The target is the putative copper-exporting P-type ATPase A from Archaea, possibly a single domain of it.

Target sequence: MSKIKLTIEGMHCASCASNVERAVKKVRGVKDVTVSLMTNKCFVEMENADKEEIKKAVSKVGYKVVEVEE

Starting nanobody, numbered sequentially along the chain: QVQLVESGGGPVEAGGSLRLSCAASGRTSSIYLMAWFRQAPGKEREFLSVLNWRFDDTSIADSVKGRFTMSRDPAKITVYLQMNGLKPEDTAVYYCAASRSKRYELVPDAREYDDWGQGTQVTVSS

Modelled complex:
Amino acid sequence: MSKIKLTIEGMHCASCASNVERAVKKVRGVKDVTVSLMTNKCFVEMENADKEEIKKAVSKVGYKVVEVEE
Amino acid sequence: QVQLVESGGGPVEAGGSLRLSCAASGRTSSIYLMAWFRQAPGKEREFLSVLNWRFDDTSIADSVKGRFTMSRDPAKITVYLQMNGLKPEDTAVYYCAASRSKRYELVPDAREYDDWGQGTQVTVSS
């Protein structure tokens, strides 16, 4: 089980956060997702998930990942 | 069922530093967020900082960024607020708060915190 934090540009409302949460949850290997509007971050717990697929999922719903922290 | 006890407040001269502590006890395994707030006489409660316990991630309010730092003790359920360069306008009662729900990450609001300490007074003199 590993954890990553994504910093995301463009999230300004609860629906933005919900869209990101849903998109990231669909990526294979993602186990839990929490989106913080307070810090503009997405907290991801995962097992054998591809970080690039997660970044792509965020991009597909209209937001930009500007940082990934492990 | 979580008890929070703040300590470390007191009088301090302007320009000085204080380190506040908040120790949690009780059903602490359920804590998701811990936060610091303050309330000056006649004012509304002001958000200062929050720590996401699970990810060890902190955020500091712009009004105190660069002067205040939040941290935790990784060995126990305790958070700290390091306050440097204190000013008379920092005089307030400082409160520790805890939340058991990750929903507060979506809607940051003081009313969404489940447990509060009784507060510790910080008084900054010139």
């Amino acid at each position: 089980m590993s954890k990553i934090k994504l910093t995301i540009e463009g999230m300004h409302c609860a629906s933005c956060a919900s869209n990101v949460e849903r998109a990231v949850k669909k990526v294979r290997g993602v186990k839990d997702v929490t989106v913080s509007l307070m810090t503009n971050k997405c907290f991801v717990e995962m097992e054998n998930a591809d970080k690039e697929e997660i970044k792509k999922a965020v991009s597909k719903v209209g937001y930009k990942v500007v940082e990934v922290e492990e | 069922q979580v008890q929070l006890v703040e300590s470390g407040g007191g009088p301090v001269e302007a320009g000085g530093s204080l380190r506040l502590s908040c120790a949690a006890s009780g059903r602490t395994s359920s804590i998701y967020l811990m936060a610091w707030f303050r309330q000056a006489p006649g004012k509304e409660r002001e958000f200062l900082s929050v720590l996401n316990w699970r990810f060890d991630d902190t955020s500091i309010a712009d009004s105190v960024k660069g002067r205040f730092t939040m941290s935790r003790d990784p060995a126990k359920i305790t958070v700290y607020l390091q306050m440097n360069g204190l000013k008379p306008e920092d005089t307030a009662v400082y409160y520790c708060a805890a939340s058991r729900s990750k929903r507060y990450e979506l809607v940051p609001d003081a009313r969404e915190y489940d447990d509060w300490g009784q507060g510790t007074q910080v008084t900054v003199s010139s």

None of these binders has been made or tested; all structures and binding effects are computed predictions.

## Candidate 1

How does isoleucine in place of the binder's Phe55 alter the interaction?

Prediction: It is diminished. Phe55, in CDR2, rests against Lys3, Lys5, Phe43 and Val44 on the target's strands. With isoleucine, the complex cannot be modelled reliably. A flat ring probably covers this surface better than a branched chain.

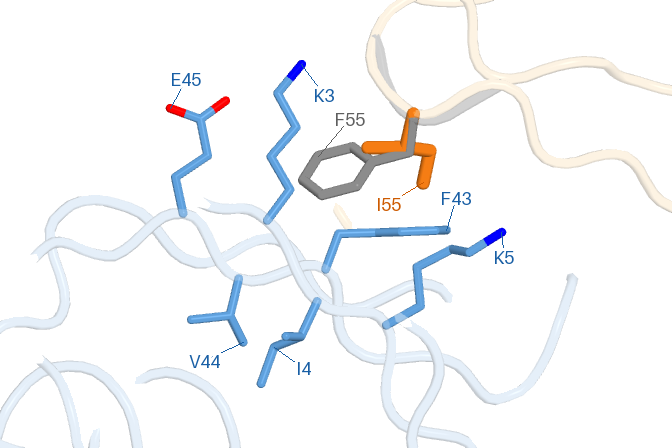
Isoleucine in place of Phe55, laid onto the earlier pose near Lys3, Lys5 and Phe43, with the old side chain gray, the new one orange and target residues blue. In every panel, a dashed line is a polar contact in that particular model; the discussion ignores those that don't recur across predictions.

## Candidate 2

Does binding survive alanine in place of the binder's Val50 intact?

Prediction: No, it weakens. This CDR2 valine has no lasting contact with the target, and the alanine variant's placement is uncertain, so contacts do not explain the loss.

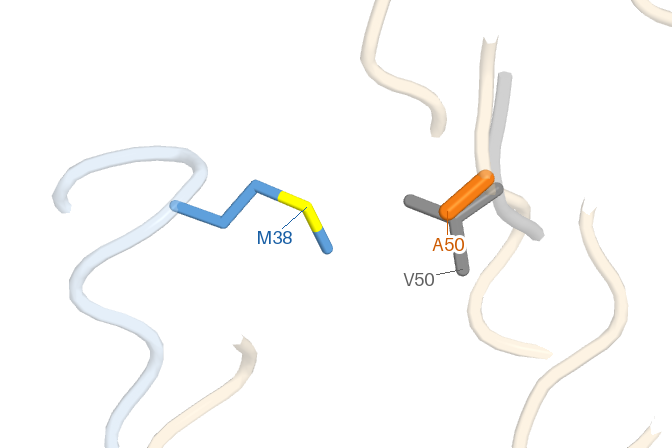
Alanine in place of Val50, with target Met38.

## Candidate 3

Should I prioritize glutamate in place of the binder's Asp57?

Prediction: No, binding falls. Asp57, in CDR2, forms salt bridges with target Lys5 and Lys41 and lies against Phe43. Glutamate keeps the charge but yields no dependable model, suggesting that its extra carbon puts the carboxylate out of position.

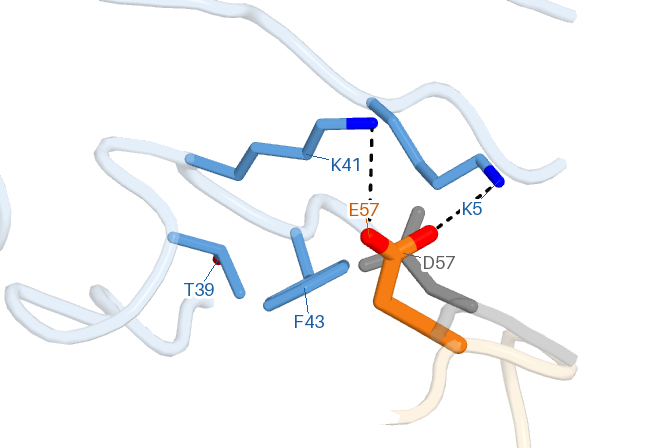
Glutamate in place of Asp57, with target Lys5, Lys41 and Phe43.

## Candidate 4

Is binding lower or higher with aspartate in place of the binder's Arg54?

Prediction: Much lower. Arg54, in CDR2, makes a salt bridge with target Glu45 and a backbone hydrogen bond to Lys3. The variant finds no clear docking position. Reversing the charge probably turns attraction to Glu45 into repulsion.

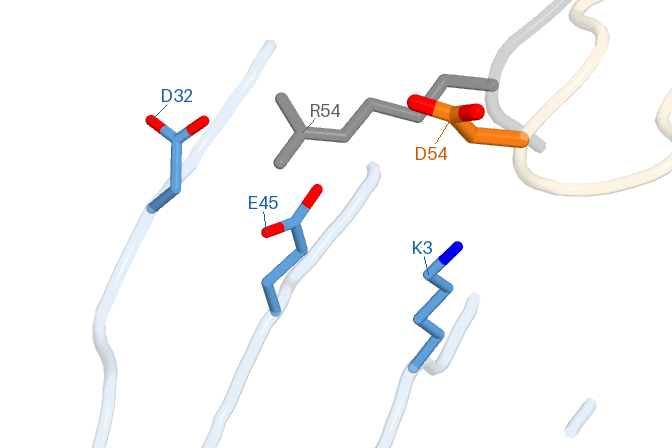
Aspartate in place of Arg54, with target Lys3, Asp32 and Glu45.

## Candidate 5

What does glutamine in place of the binder's Asp57 do to the interaction?

Prediction: It is greatly diminished, and the binding geometry becomes uncertain. Glutamine has glutamate's length but cannot form salt bridges with target Lys5 and Lys41. Its larger penalty suggests that both charge and reach matter here.

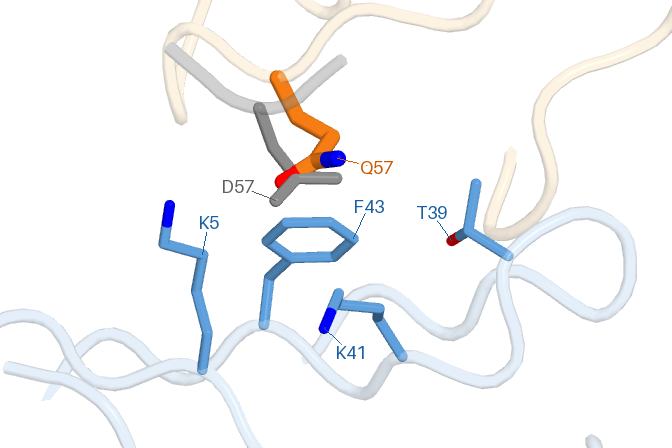
Glutamine in place of Asp57, with target Lys5, Lys41 and Phe43.

## Candidate 6

Does binding hold up with arginine in place of the binder's Val50?

Prediction: Yes, and it improves. Where valine makes no steady contact, arginine reaches Met38 on a target loop, plausibly because its long side chain spans the gap.

Elsewhere, binder Tyr32 settles against target Thr34, Tyr104 meets Ala17, and Arg103 pairs backbones with Val35, while Lys102 loses its salt bridge to target Asp32. This candidate replaces the starting design as the incumbent.

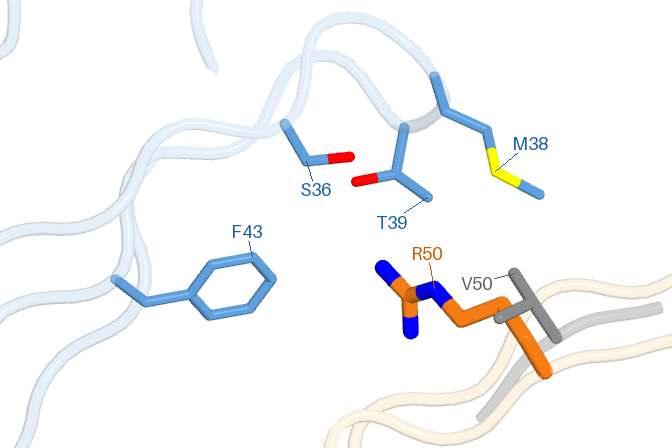
Arginine in place of Val50, with target Ser36, Met38 and Thr39.

## Candidate 7

Is glutamine in place of the binder's Arg50 worth prioritizing?

Prediction: No, binding falls. The shorter, neutral glutamine only grazes target Met38, which suggests that arginine's reach is useful. Binder Lys102 regains target Asp32 and Tyr104 meets Val35, but binder Arg103 and Glu105 lose backbone hydrogen bonds to Val35, and Glu105 no longer rests on Met38.

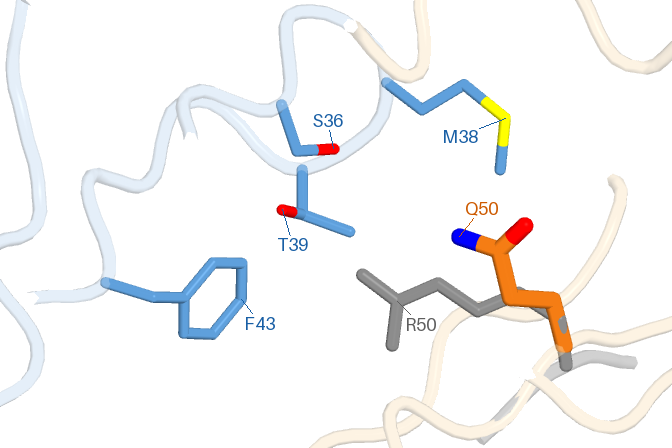
Glutamine in place of Arg50, with target Ser36, Met38 and Thr39.

## Candidate 8

Is binding lower or higher with tyrosine in place of the binder's Phe55?

Prediction: Much lower. In the incumbent, the ring sits against target Lys3, Lys5, Phe43, Val44 and Glu45. Tyrosine adds only a hydroxyl, yet no trustworthy complex emerges. The site may lack room or a hydrogen-bond partner for that group.

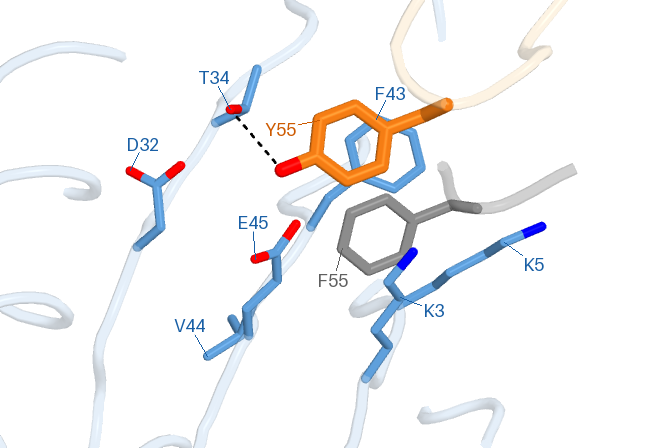
Tyrosine in place of Phe55, with target Lys3, Lys5, Phe43 and Glu45.

## Candidate 9

How does aspartate in place of the binder's Leu106 change the interaction?

Prediction: It is diminished. Leu106, in CDR3, makes nonpolar contact with target Ala14 and Leu37. Aspartate instead lies against Ser36 and Met38, hydrogen bonding to Ser36 and the backbone of Leu37 and Met38.

Binder Lys102 recovers its salt bridge to target Asp32, but Tyr104 leaves Ala17 and Ser18 on the target's helix, and Arg103 loses its backbone bond to Val35. The new polar bonds apparently do not repay the lost packing and the cost of stripping water from a charge.

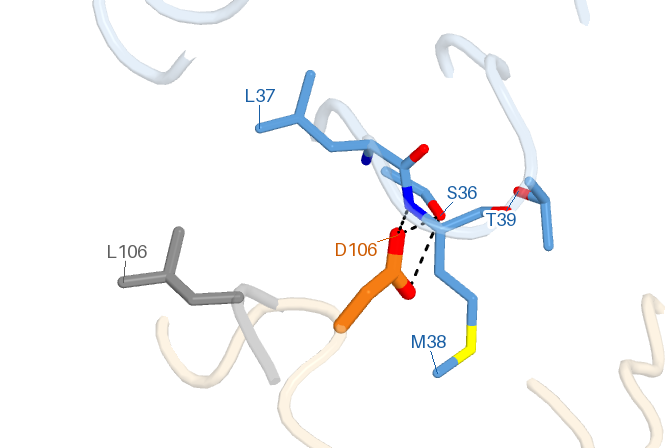
Aspartate in place of Leu106, with the old binder laid onto the new pose near target Ser36, Leu37 and Met38.

## Candidate 10

Does binding survive arginine in place of the binder's Phe55?

Prediction: No, it weakens sharply, with no well-defined arrangement of the partners. The substitution removes the ring that meets target Phe43 and probably brings an unwelcome positive charge near Lys3 and Lys5.

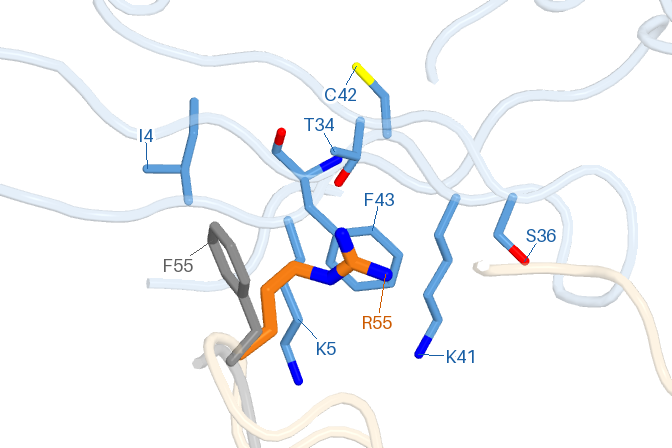
Arginine in place of Phe55, laid onto the earlier pose near target Lys5, Lys41 and Phe43.

## Candidate 11

Should I prioritize leucine in place of the binder's Phe55?

Prediction: No, binding falls steeply, and the docking is unresolved. Leucine is hydrophobic but lacks a flat face to lay against target Phe43 and the neighboring lysines. Nonpolar character alone seems insufficient.

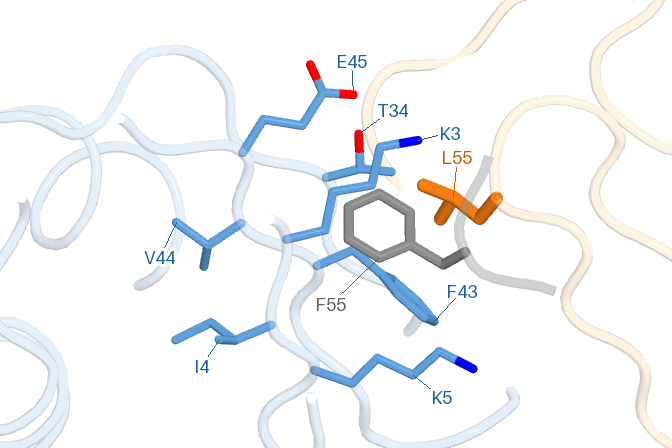
Leucine in place of Phe55, with target Lys3, Lys5 and Phe43.

## Candidate 12

Is binding lower or higher with serine in place of the binder's Arg103?

Prediction: Much higher. Arg103, in CDR3, touches target Glu21, forms a salt bridge with Asp32 and hydrogen bonds to the backbone of Val33 and Val35, but it also sits near the like charge of Lys25. Serine merely brushes Val35.

Binder Lys102 takes over the bonds to target Asp32 and Val33, and Tyr104 gains Ala14. Binder Glu105 loses backbone bonds to Val35 and Leu37, and Leu106 leaves Ala14. A likely reading is that serine relieves the repulsion and lets Lys102 do arginine's job. This candidate, carrying Arg50 and Ser103, becomes the incumbent.

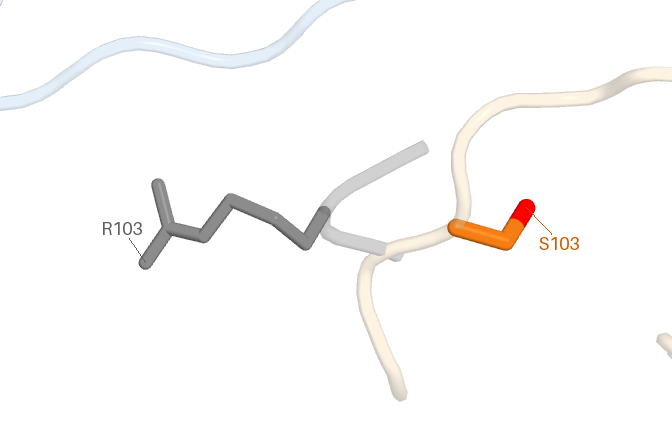
Serine in place of Arg103, with the old binder laid onto the new pose and no target residue close enough to draw.

## Candidate 13

How does leucine in place of the binder's Pro108 affect the interaction?

Prediction: It is greatly diminished. Pro108, in CDR3, nestles against target Met38, whereas the leucine variant cannot be placed with confidence. Proline's compact, rigid ring may both fit the methionine and hold the loop in shape.

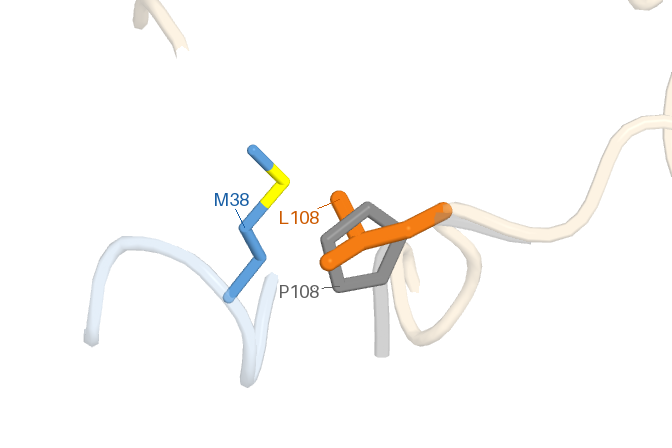
Leucine in place of Pro108, with target Met38.

## Candidate 14

Does binding stay intact with aspartate in place of the binder's Phe55?

Prediction: No, it weakens severely, leaving no reliable model. Although target Lys3 and Lys5 are close, a small acid probably cannot replace the ring's contact with Phe43 and Val44, and it may repel Glu45.

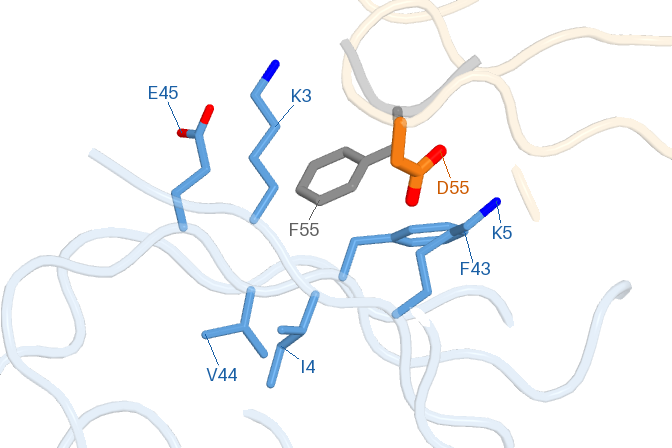
Aspartate in place of Phe55, laid onto the earlier pose near target Lys3, Lys5, Phe43 and Glu45.

## Candidate 15

Does asparagine in place of the binder's Arg50 deserve priority?

Prediction: No, binding falls sharply. Arginine lies against target Met38, while asparagine scarcely reaches it. As with glutamine, a shorter, neutral side chain seems inadequate, though these substitutions do not separate length from charge.

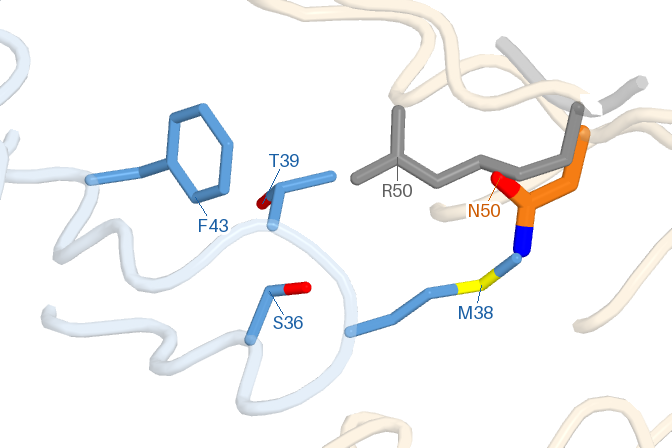
Asparagine in place of Arg50, with target Ser36, Met38 and Thr39.

## Candidate 16

Is binding lower or higher with valine back in place of the binder's Arg50?

Prediction: Much lower. The reversion removes the arginine that meets target Met38, and the complex becomes ill-defined. Arg50 thus appears to matter even with Ser103 present.

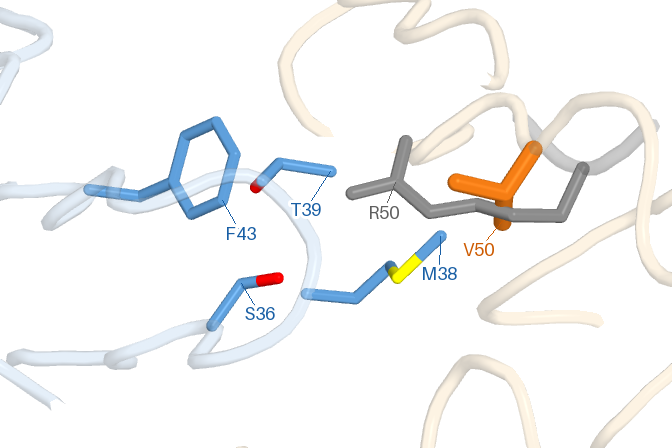
Valine in place of Arg50, with target Ser36, Met38 and Thr39.

## Candidate 17

How does asparagine in place of the binder's Ser59 alter the interaction?

Prediction: It is essentially unaltered. Ser59, in CDR2, only skims target Met38 and Thr39, and asparagine makes fuller contact with both. That contact brings no evident benefit, so the incumbent keeps serine.

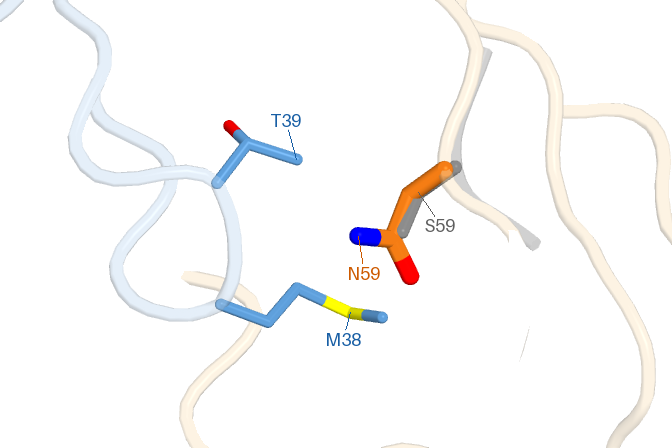
Asparagine in place of Ser59, with target Met38 and Thr39.

## Candidate 18

Does binding survive leucine in place of the binder's Phe55 now that Ser103 is present?

Prediction: No, it again weakens greatly. This time the model shows a shifted arrangement. Leucine keeps target Phe43 but trades contact with Lys3, Val44 and Glu45 for Thr34 and Ser36, and makes a backbone hydrogen bond to Lys5.

Binder Arg50 and Asp57 gain hydrogen bonds to target Ser36 and Thr39, respectively, and Ser59 meets Met38. However, Arg54 loses its bond to target Lys3, and Asp57 its salt bridge to Lys5. The phenylalanine ring seems to keep CDR2 aligned with these partners.

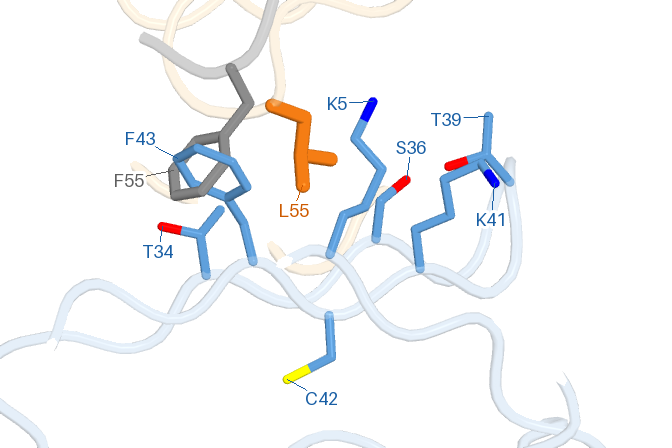
Leucine in place of Phe55, with target Lys5, Thr34, Ser36 and Phe43.

## Candidate 19

Should I prioritize aspartate in place of the binder's Glu105?

Prediction: No, binding falls steeply. Glu105, in CDR3, rests on and hydrogen bonds to target Ser36, and pairs backbones with Met38. The aspartate variant's position is uncertain. With the charge unchanged, its shorter reach is the likely cause.

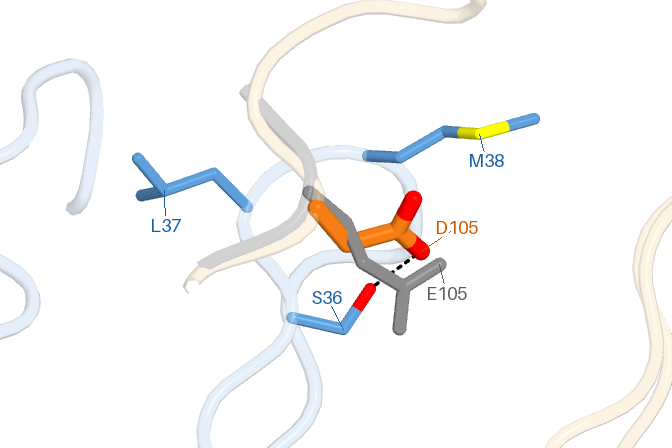
Aspartate in place of Glu105, with target Ser36, Leu37 and Met38.

## The final design

The best design overall is candidate 12, with arginine in place of Val50 and serine in place of Arg103. It is predicted to bind much better than the start, with moderate confidence in the modelled interface.

Final sequence: QVQLVESGGGPVEAGGSLRLSCAASGRTSSIYLMAWFRQAPGKEREFLSRLNWRFDDTSIADSVKGRFTMSRDPAKITVYLQMNGLKPEDTAVYYCAASRSKSYELVPDAREYDDWGQGTQVTVSS

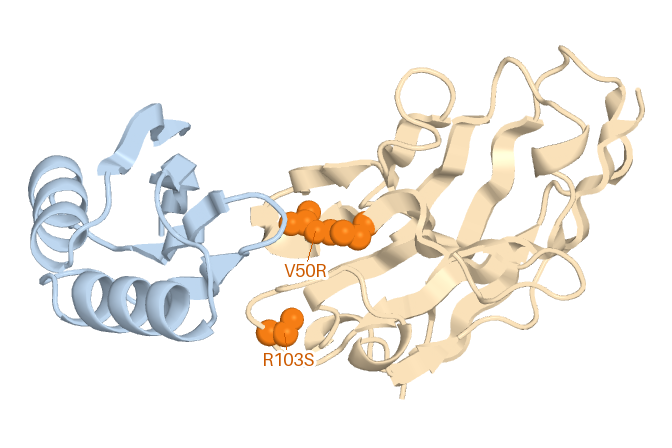
The whole final complex, with the target pale blue, the binder pale orange and side chains that differ from the start as orange spheres.

## What this target wants

On the target's strands, the predictions favor a precisely fitted CDR2: phenylalanine at binder position 55 against Phe43 and its neighbors, a short acid at 57 for Lys5 and Lys41, and arginine at 54 for Asp32 and Glu45.

Around the target's Ser36, Leu37 and Met38, they favor a long arginine at binder position 50, glutamate at 105, nonpolar leucine at 106 and proline at 108. A small serine is preferred at 103, with binder Lys102 pairing with target Asp32. Binder Tyr104 on the target's helix, Tyr32 on Thr34 and framework Phe47 on Met38 also form part of the modelled interface, though these and Lys102 are never varied. Position 59 accepts serine or asparagine.

The predictions argue against replacing Phe55 even with similar residues, changing the length of either acid, shortening Arg50, putting an acid at 54 or 106, and keeping arginine at 103 near target Lys25. Extra contacts alone do not ensure better predicted binding.